# Mutating a minibinder against a DUF357 domain-containing protein

Target, a DUF357 domain-containing protein: MDEKTRIEKDIIMFEENIKHINKKMLTNRQKKIVELASQYYEDTKYYTKKKDYFTAFGCVNYAHGLLDVILQTTTQRDEPYES

Starting binder, 94 residues: SLEDKIEELAEDLVELLGDEDEAEAILAMAQAIIKAASKNPALAELVKVVAEKIKKSKSSKGAELIKAALFGILYHFAKNPDEVEEMIEFFKSQ

The two are predicted to dock like this:
Amino acid sequence: MDEKTRIEKDIIMFEENIKHINKKMLTNRQKKIVELASQYYEDTKYYTKKKDYFTAFGCVNYAHGLLDVILQTTTQRDEPYES
Amino acid sequence: SLEDKIEELAEDLVELLGDEDEAEAILAMAQAIIKAASKNPALAELVKVVAEKIKKSKSSKGAELIKAALFGILYHFAKNPDEVEEMIEFFKSQ
């Protein structure tokens, strides 16, 4: 396992996932989560440059976890009807 | 219990960040970690190591980042349990 290569892959995946979020469809609460995930994504890049790969790996995975909840929530509507 | 430890970690992180919007996401991640740790003794051990590090990281801006990063690592290994043994050795060496 190459920590730097794995982190860089996760950075690219975060950038791709963020492109697919329609921010106009998000509640204010969800927008704050996206902003926070983006802050940890920036921290990931910062700590990768400092070669602190342990911290960078944690930050990028936390950012993905935050986005996972948004992606699941915006695509999972468990409503019995549509109007 | 291990479930109680993970929930306590999640609630500590929620309290540190002070944002109820992030709390829902943190708790969802916590449930994924609980499910994985109940089936993987190595991950359960990693949770114990991480909990100890989080207790040492008292209230500061650096503590917020370190706690989130440690929680993110647990979430990664909840999704990838085969990789967890490498991380345990790294944590024990720190």

The site is a largely helical face of the target, with aromatic residues (Y40, Y47, F54, F57, Y62), two glycines (G58, G65) and charged residues (R6, R29, D68). The binder meets it mainly with helices 2 and 4. All structures and outcomes here are unverified predictions from a model, not measurements.

Each step mutates the parent sequence, meaning the best design so far, and is compared with it. Mutations carry forward only where stated.

## Step 1: D21E/E22W/M29S

Q: In helix 2, binder D21 forms a salt bridge with target R29, binder E22 hydrogen-bonds to target Y62, and binder M29 covers target Y62 and G65. Does D21E/E22W/M29S improve predicted recognition?

A: No, predicted recognition worsens sharply, and the model finds no reliable binding arrangement. Losing a hydrogen bond and shrinking a hydrophobic side chain could both matter, but this step cannot separate them.

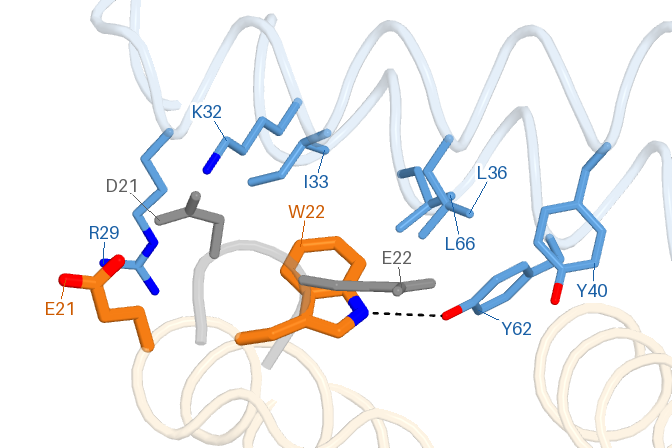
Binder E22W and D21E near target R29, L36 and Y62, with old side chains gray, new ones orange and target residues blue. Each close-up shows one of several predicted models, with close polar atoms joined by dashes; the text follows the consensus of the predictions, so the two can differ.

## Step 2: D19E

Q: Binder D19, in a loop, only grazes target K32. Would D19E be expected to disrupt binding?

A: No, predicted binding looks undisturbed. E19 makes no lasting target contact, and binder F90 loses touch with target F54. The loop position is probably too peripheral for a longer acid to matter.

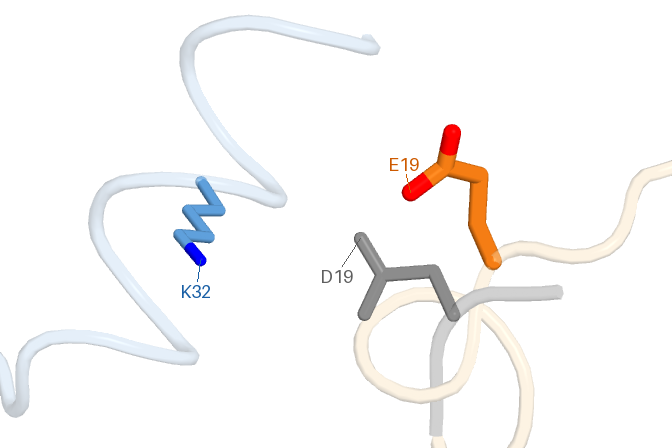
Binder D19E beside target K32.

## Step 3: L65M

Q: Binder L65, in helix 4, rests against target Y40, Y47 and C59. By your best estimate, does L65M strengthen, weaken or preserve binding?

A: It preserves binding, by the computed estimate. M65 keeps those partners and reaches target D43. Binder A69 gains target T55, while binder F90 loses target F54. Flexible methionine seems to fill this space about as well as leucine.

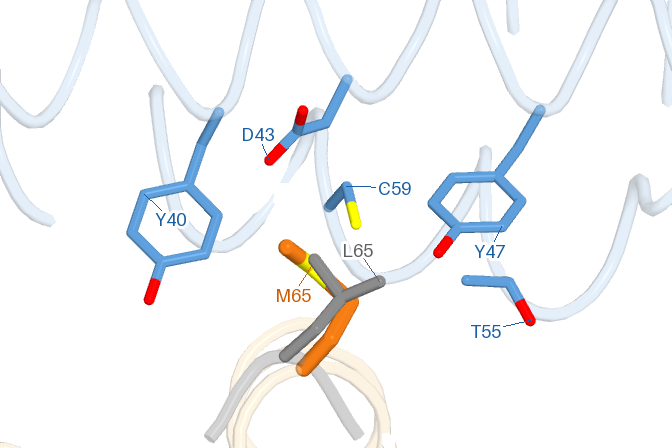
Binder L65M among target Y40, D43, Y47 and C59.

## Step 4: D21Y/A68W/F91L

Q: Binder D21 pairs with target R29, binder A68 sits against target Y40 and Y62, and binder F91, in helix 5, touches target F54. Could you check whether D21Y/A68W/F91L gives the target a stronger predicted partner?

A: No, a weaker one is predicted. Y21 lies against target R29 and K32 without a salt bridge, W68 loses target Y62, and L91 keeps target F54. The missing charge or the tryptophan's bulk may be responsible.

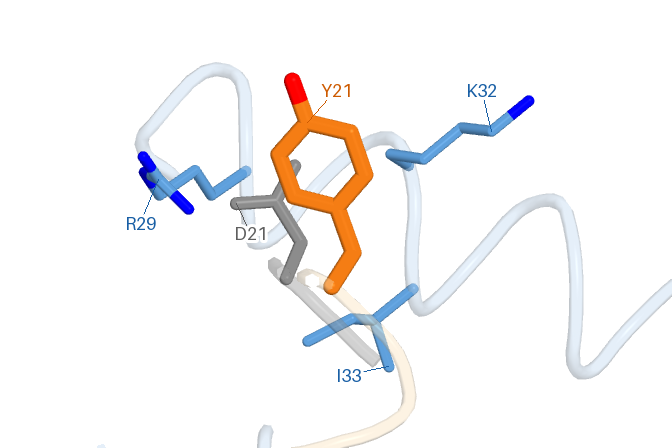
Binder D21Y near target R29, K32 and I33.

## Step 5: D21E/E24W/F71V

Q: Binder D21 pairs with target R29, which binder E24 brushes, and binder F71, in helix 4, leans on target Y62. How would you describe the predicted impact of D21E/E24W/F71V on binding?

A: Negligible, most likely. E21 stays against target R29 and I33 but lacks the salt bridge, W24 reaches target V69 and T73, and V71 still touches target Y62. Gains may offset losses, and this salt bridge appears dispensable here.

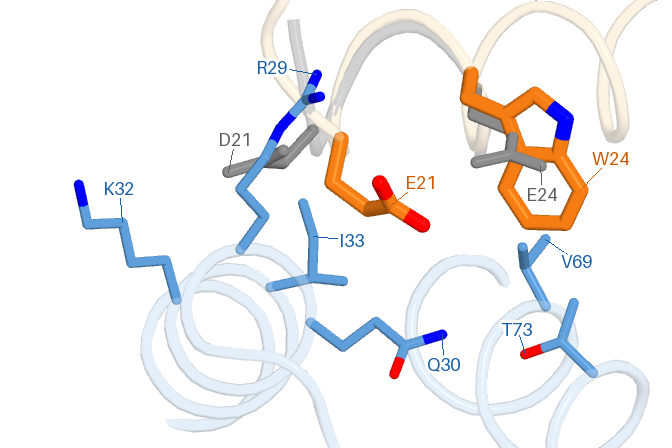
Binder D21E and E24W with target R29, I33, V69 and T73.

## Step 6: L70I/G72V/Y75H

Q: In helix 4, binder L70 skims target F54, binder G72 lies lightly against target G58, N61 and Y62, and binder Y75 hydrogen-bonds to target D68. Is L70I/G72V/Y75H predicted to bind less well than the parent sequence?

A: Yes, far less well, and the model cannot place the binder with confidence. Valine may crowd the space that glycine left open, though the other mutations could contribute.

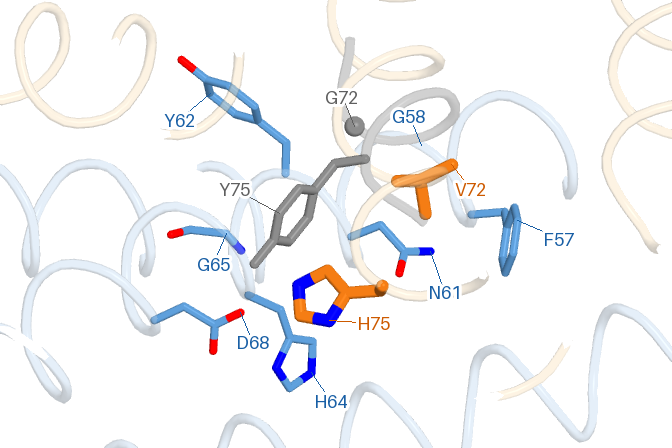
Binder Y75H and G72V, laid onto the parent's pose, near target G58, N61, Y62 and D68.

## Step 7: Y75S

Q: Binder Y75 covers target G65 and hydrogen-bonds to target D68. Does Y75S improve predicted recognition?

A: No, predicted recognition worsens. S75 has no stable target contact, and binder A25 and F71 lose target L66 and Y62, respectively. Serine keeps a hydroxyl but probably lacks the reach to deliver it, and has no ring to cover the glycine.

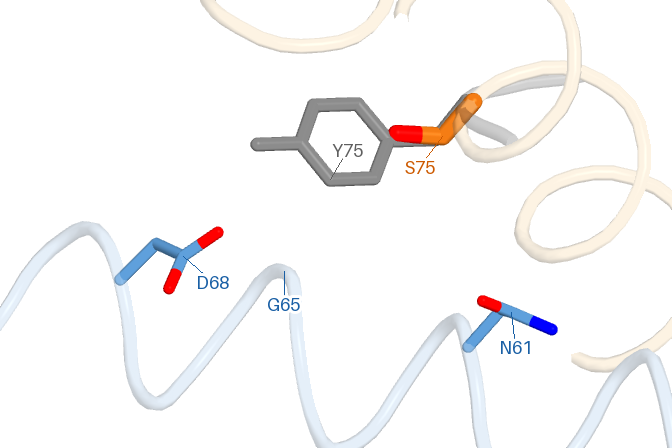
Binder Y75S facing target N61, G65 and D68.

## Step 8: G72A

Q: Binder G72 makes only faint contact with target G58, N61 and Y62. Would G72A be expected to disrupt binding?

A: Yes, predicted binding is severely disrupted, and no dependable complex emerges. The helices probably approach too closely to admit even a methyl group, which could also explain step 6. A residue with little contact can still be critical.

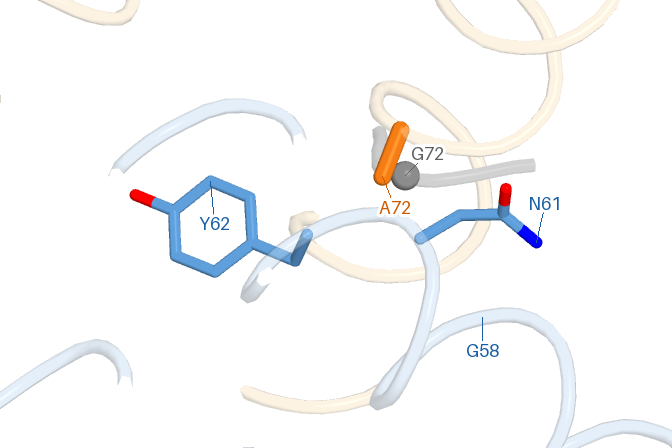
Binder G72A opposite target G58, N61 and Y62.

## Step 9: L17I

Q: Binder L17, in helix 1, grazes target Y40 and Y62. What is your best estimate of how L17I affects binding?

A: Binding is preserved, by the computed estimate. I17 brushes only target Y40. Exchanging similar hydrophobic side chains at the interface's edge probably changes little.

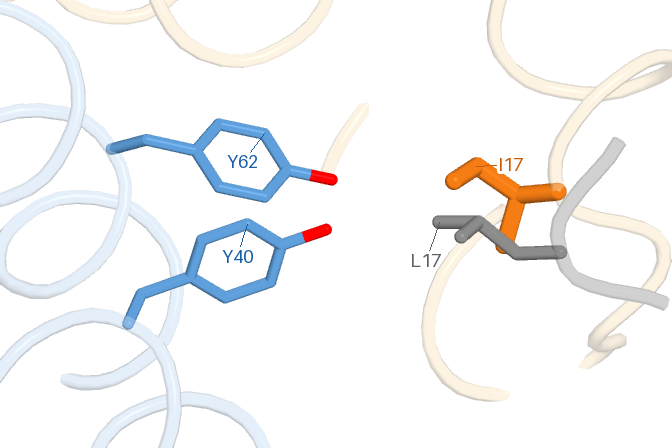
Binder L17I near target Y40 and Y62.

## Step 10: A68V

Q: Binder A68 sits against target Y40 and Y62. Could you check whether A68V gives the target a stronger predicted partner than the parent sequence?

A: Yes, a stronger partner is predicted, and A68V joins the parent sequence. V68 touches the same tyrosines, while binder L13, A25 and L65 lose target Y62, L66 and Y40, respectively. The contacts alone do not explain the gain, but valine may fill the space beside the rings more snugly.

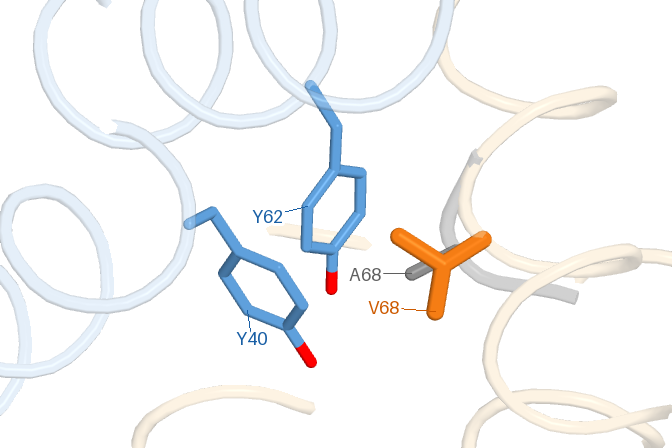
Binder A68V with target Y40 and Y62.

## Step 11: F90Y

Q: Binder F90, in helix 5, now touches target E3 and F54. How would you describe the predicted impact of F90Y on binding?

A: Negligible, most likely. Y90 keeps target F54 and loses target E3. The ring seems to serve as before, with no evident benefit from the hydroxyl.

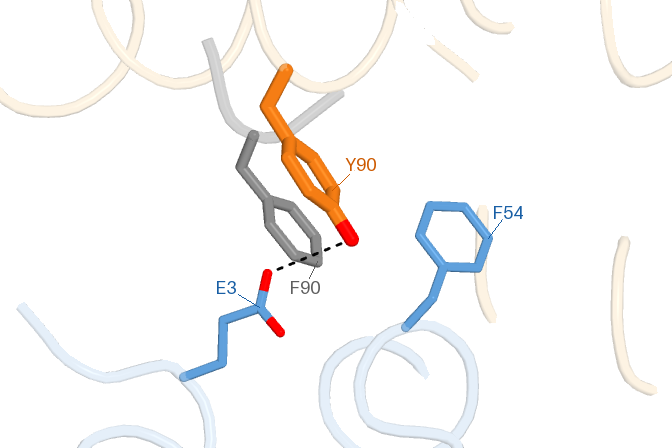
Binder F90Y near target E3 and F54.

## Step 12: E22W

Q: Binder E22 lies against target L36 and Y62 and now hydrogen-bonds to target Y40 and Y62. Is the E22W variant predicted to bind less well than the parent sequence?

A: Yes, far less well. W22 rests on target I33 and L36 without the hydrogen bonds, and binder I26 loses target Y62. Hydrophobic bulk apparently cannot replace a carboxylate that accepts bonds from tyrosine hydroxyls. This may also account for step 1.

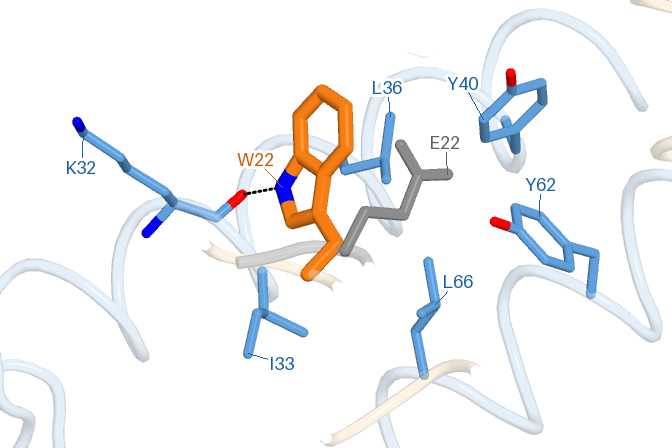
Binder E22W among target I33, L36, Y40 and Y62.

## Step 13: F71R/G72P/F90W

Q: Binder F71 leans on target Y62, binder G72 skims target G58, N61 and Y62, and binder F90 touches target E3 and F54. Does F71R/G72P/F90W improve predicted recognition?

A: No, predicted recognition worsens greatly, leaving no trustworthy bound structure. Proline adds bulk where alanine was already unwelcome and may distort helix 4, although its effect is not isolated.

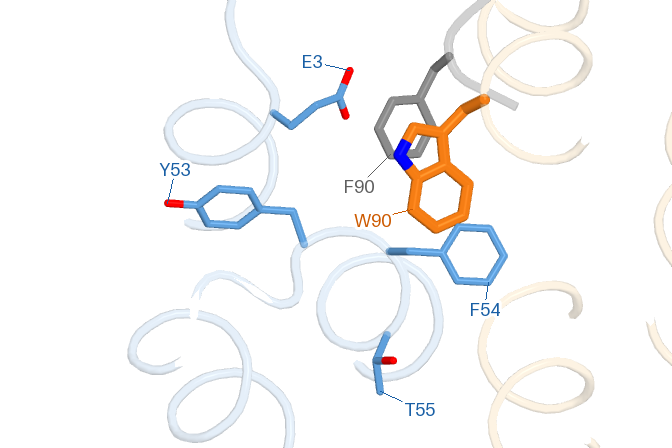
Binder F90W, laid onto the parent's pose, near target E3 and F54.

## Step 14: L65I/A69V/K79S

Q: In helix 4, binder L65 now touches target Y47, T55 and C59, binder A69 faces target G58, and binder K79 touches target Y81. Would L65I/A69V/K79S be expected to disrupt binding?

A: Yes, predicted binding weakens. I65 keeps only target C59, V69 adds target F54 and T55, and S79 makes no consistent contact. Binder I73 loses target G58, so valine may be wedging the helices apart, though losing the lysine could also matter.

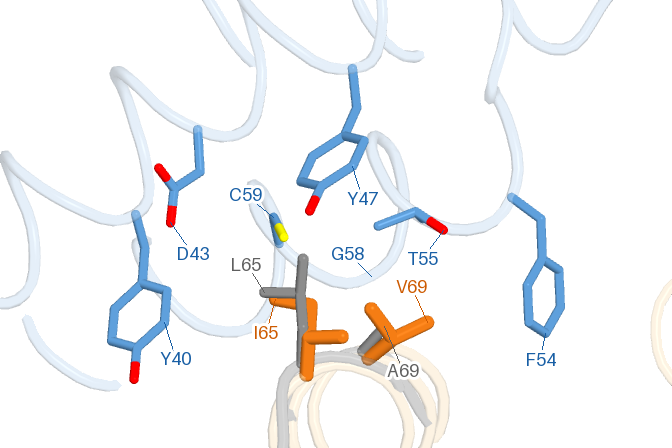
Binder A69V and L65I near target F54, T55, G58 and C59.

## Step 15: L65F/A69M/F90L

Q: Binder L65 touches target Y47, T55 and C59, binder A69 faces target G58, and binder F90 meets target E3 and F54. By your best estimate, does L65F/A69M/F90L strengthen, weaken or preserve binding?

A: It weakens binding, by the computed estimate. F65 keeps leucine's partners, M69 adds target T55 and C59, and L90 loses target F54. Both variants that enlarge binder A69 fare worse, hinting at limited room, but neither isolates it.

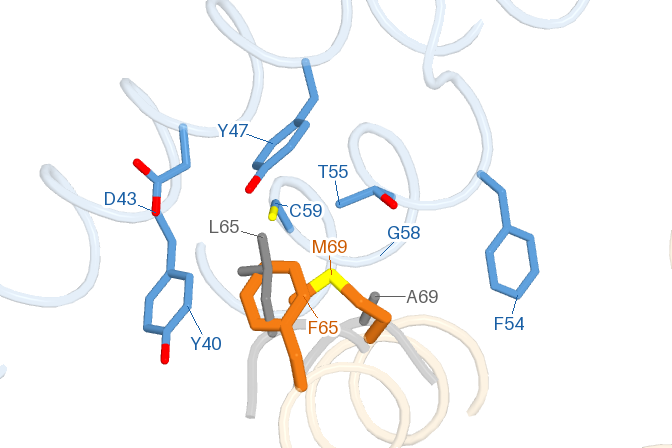
Binder L65F and A69M with target Y47, T55, G58 and C59.

## Step 16: L17F/I26L/M29F

Q: Binder L17 grazes target Y40 and Y62, binder I26 rests on target Y62, and binder M29 covers target Y62 and G65. Could you check whether L17F/I26L/M29F gives the target a stronger predicted partner?

A: No, a much weaker one is predicted. F17 brushes target Y40, L26 keeps target Y62, and F29 extends to target L66 and V69. These contacts do not explain the drop. The rigid rings might strain the fit or the binder's own fold.

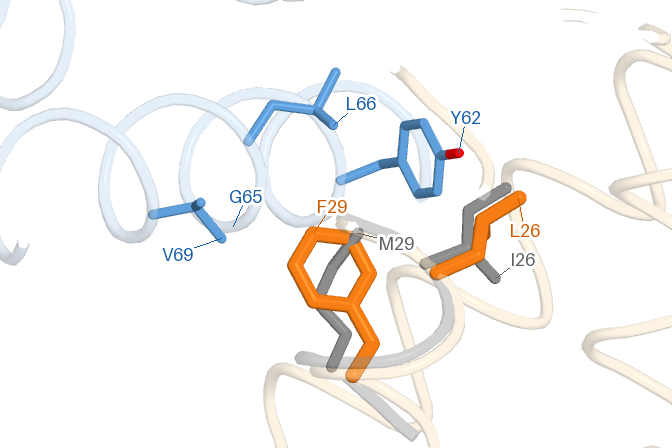
Binder M29F and I26L against target Y62, G65, L66 and V69.

## Step 17: E22D/V68A/E83L

Q: Binder E22 hydrogen-bonds to target Y40 and Y62, binder V68 touches both rings, and binder E83, in a loop, forms a salt bridge with target R6. How would you describe the predicted impact of E22D/V68A/E83L on binding?

A: Strongly negative, most likely. D22 loses its hydrogen bonds, probably because aspartate is too short, and binder I26 again loses target Y62. L83 cannot form the salt bridge, and A68 undoes step 10. Each may contribute.

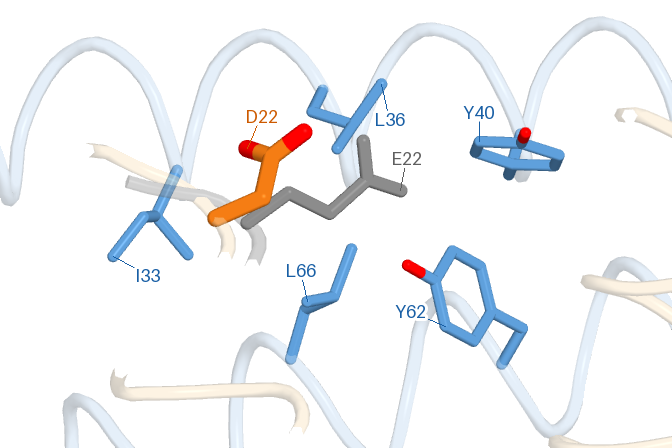
Binder E22D near target I33, L36, Y40 and Y62.

## Step 18: M29L/L65I/F91I

Q: Binder M29 covers target Y62 and G65, binder L65 touches target Y47, T55 and C59, and binder F91 meets target F54. Is M29L/L65I/F91I predicted to bind less well than the parent sequence?

A: No, it is predicted to bind better, and all three mutations carry forward. L29 adds target V69, I65 adds target Y40, I91 keeps target F54, and binder A69 gains target T55. Branched aliphatic side chains may fit more closely, but none earns individual credit. L65I also appears in the weaker variant of step 14, so its companions evidently matter.

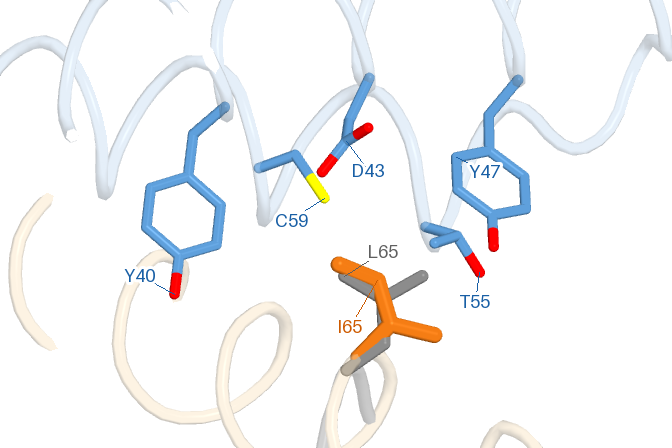
Binder L65I among target Y40, Y47, T55 and C59.

## The resulting design

The best design overall, M29L/L65I/A68V/F91I, is predicted to bind far better than the start, with a confidently modelled interface.

Final sequence: SLEDKIEELAEDLVELLGDEDEAEAILALAQAIIKAASKNPALAELVKVVAEKIKKSKSSKGAEIIKVALFGILYHFAKNPDEVEEMIEFIKSQ

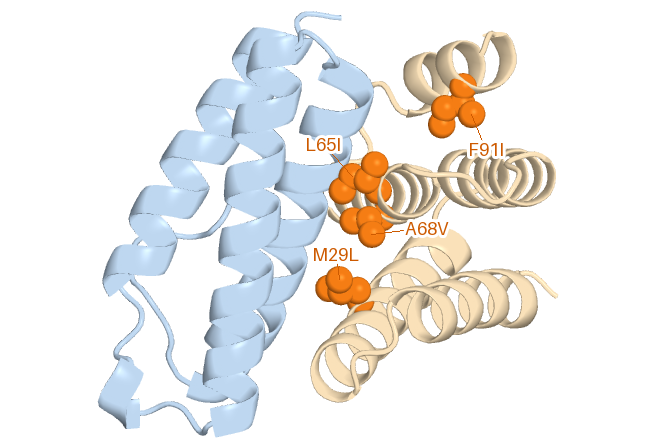
The final complex, with the target pale blue, the binder pale orange and side chains that differ from the start as orange spheres.

## What this target wants from a binder

The predictions favor a close fit of helix 4 against target G58, N61 and Y62, with glycine at binder position 72 and, less certainly, alanine at 69. They favor glutamate at binder 22, hydrogen-bonding to target Y40 and Y62, and valine over alanine at binder 68 beside the same rings. Tyrosine at binder 75 covers target G65 and reaches target D68.

Medium-sized hydrophobic side chains suit binder positions 26 and 29 over target Y62, and 65 near target Y47 and C59. Binder I73, M87, F90 and I91 surround target F54. The final model also has a hydrogen bond from binder H76 to target N61, and salt bridges from binder D21 and E24 to target R29, binder K79 to target D68, and binder E83 to target R6. None of these is tested alone.

The predictions argue most clearly against enlarging binder G72, putting tryptophan at binder 22 or shortening binder Y75 to serine. Combined mutations also suggest caution with aspartate at binder 22 and large rings at binder 29 or 68. Conservative swaps at binder 17, 19 and 90 make little predicted difference, and extra contacts alone are a poor guide to a better design.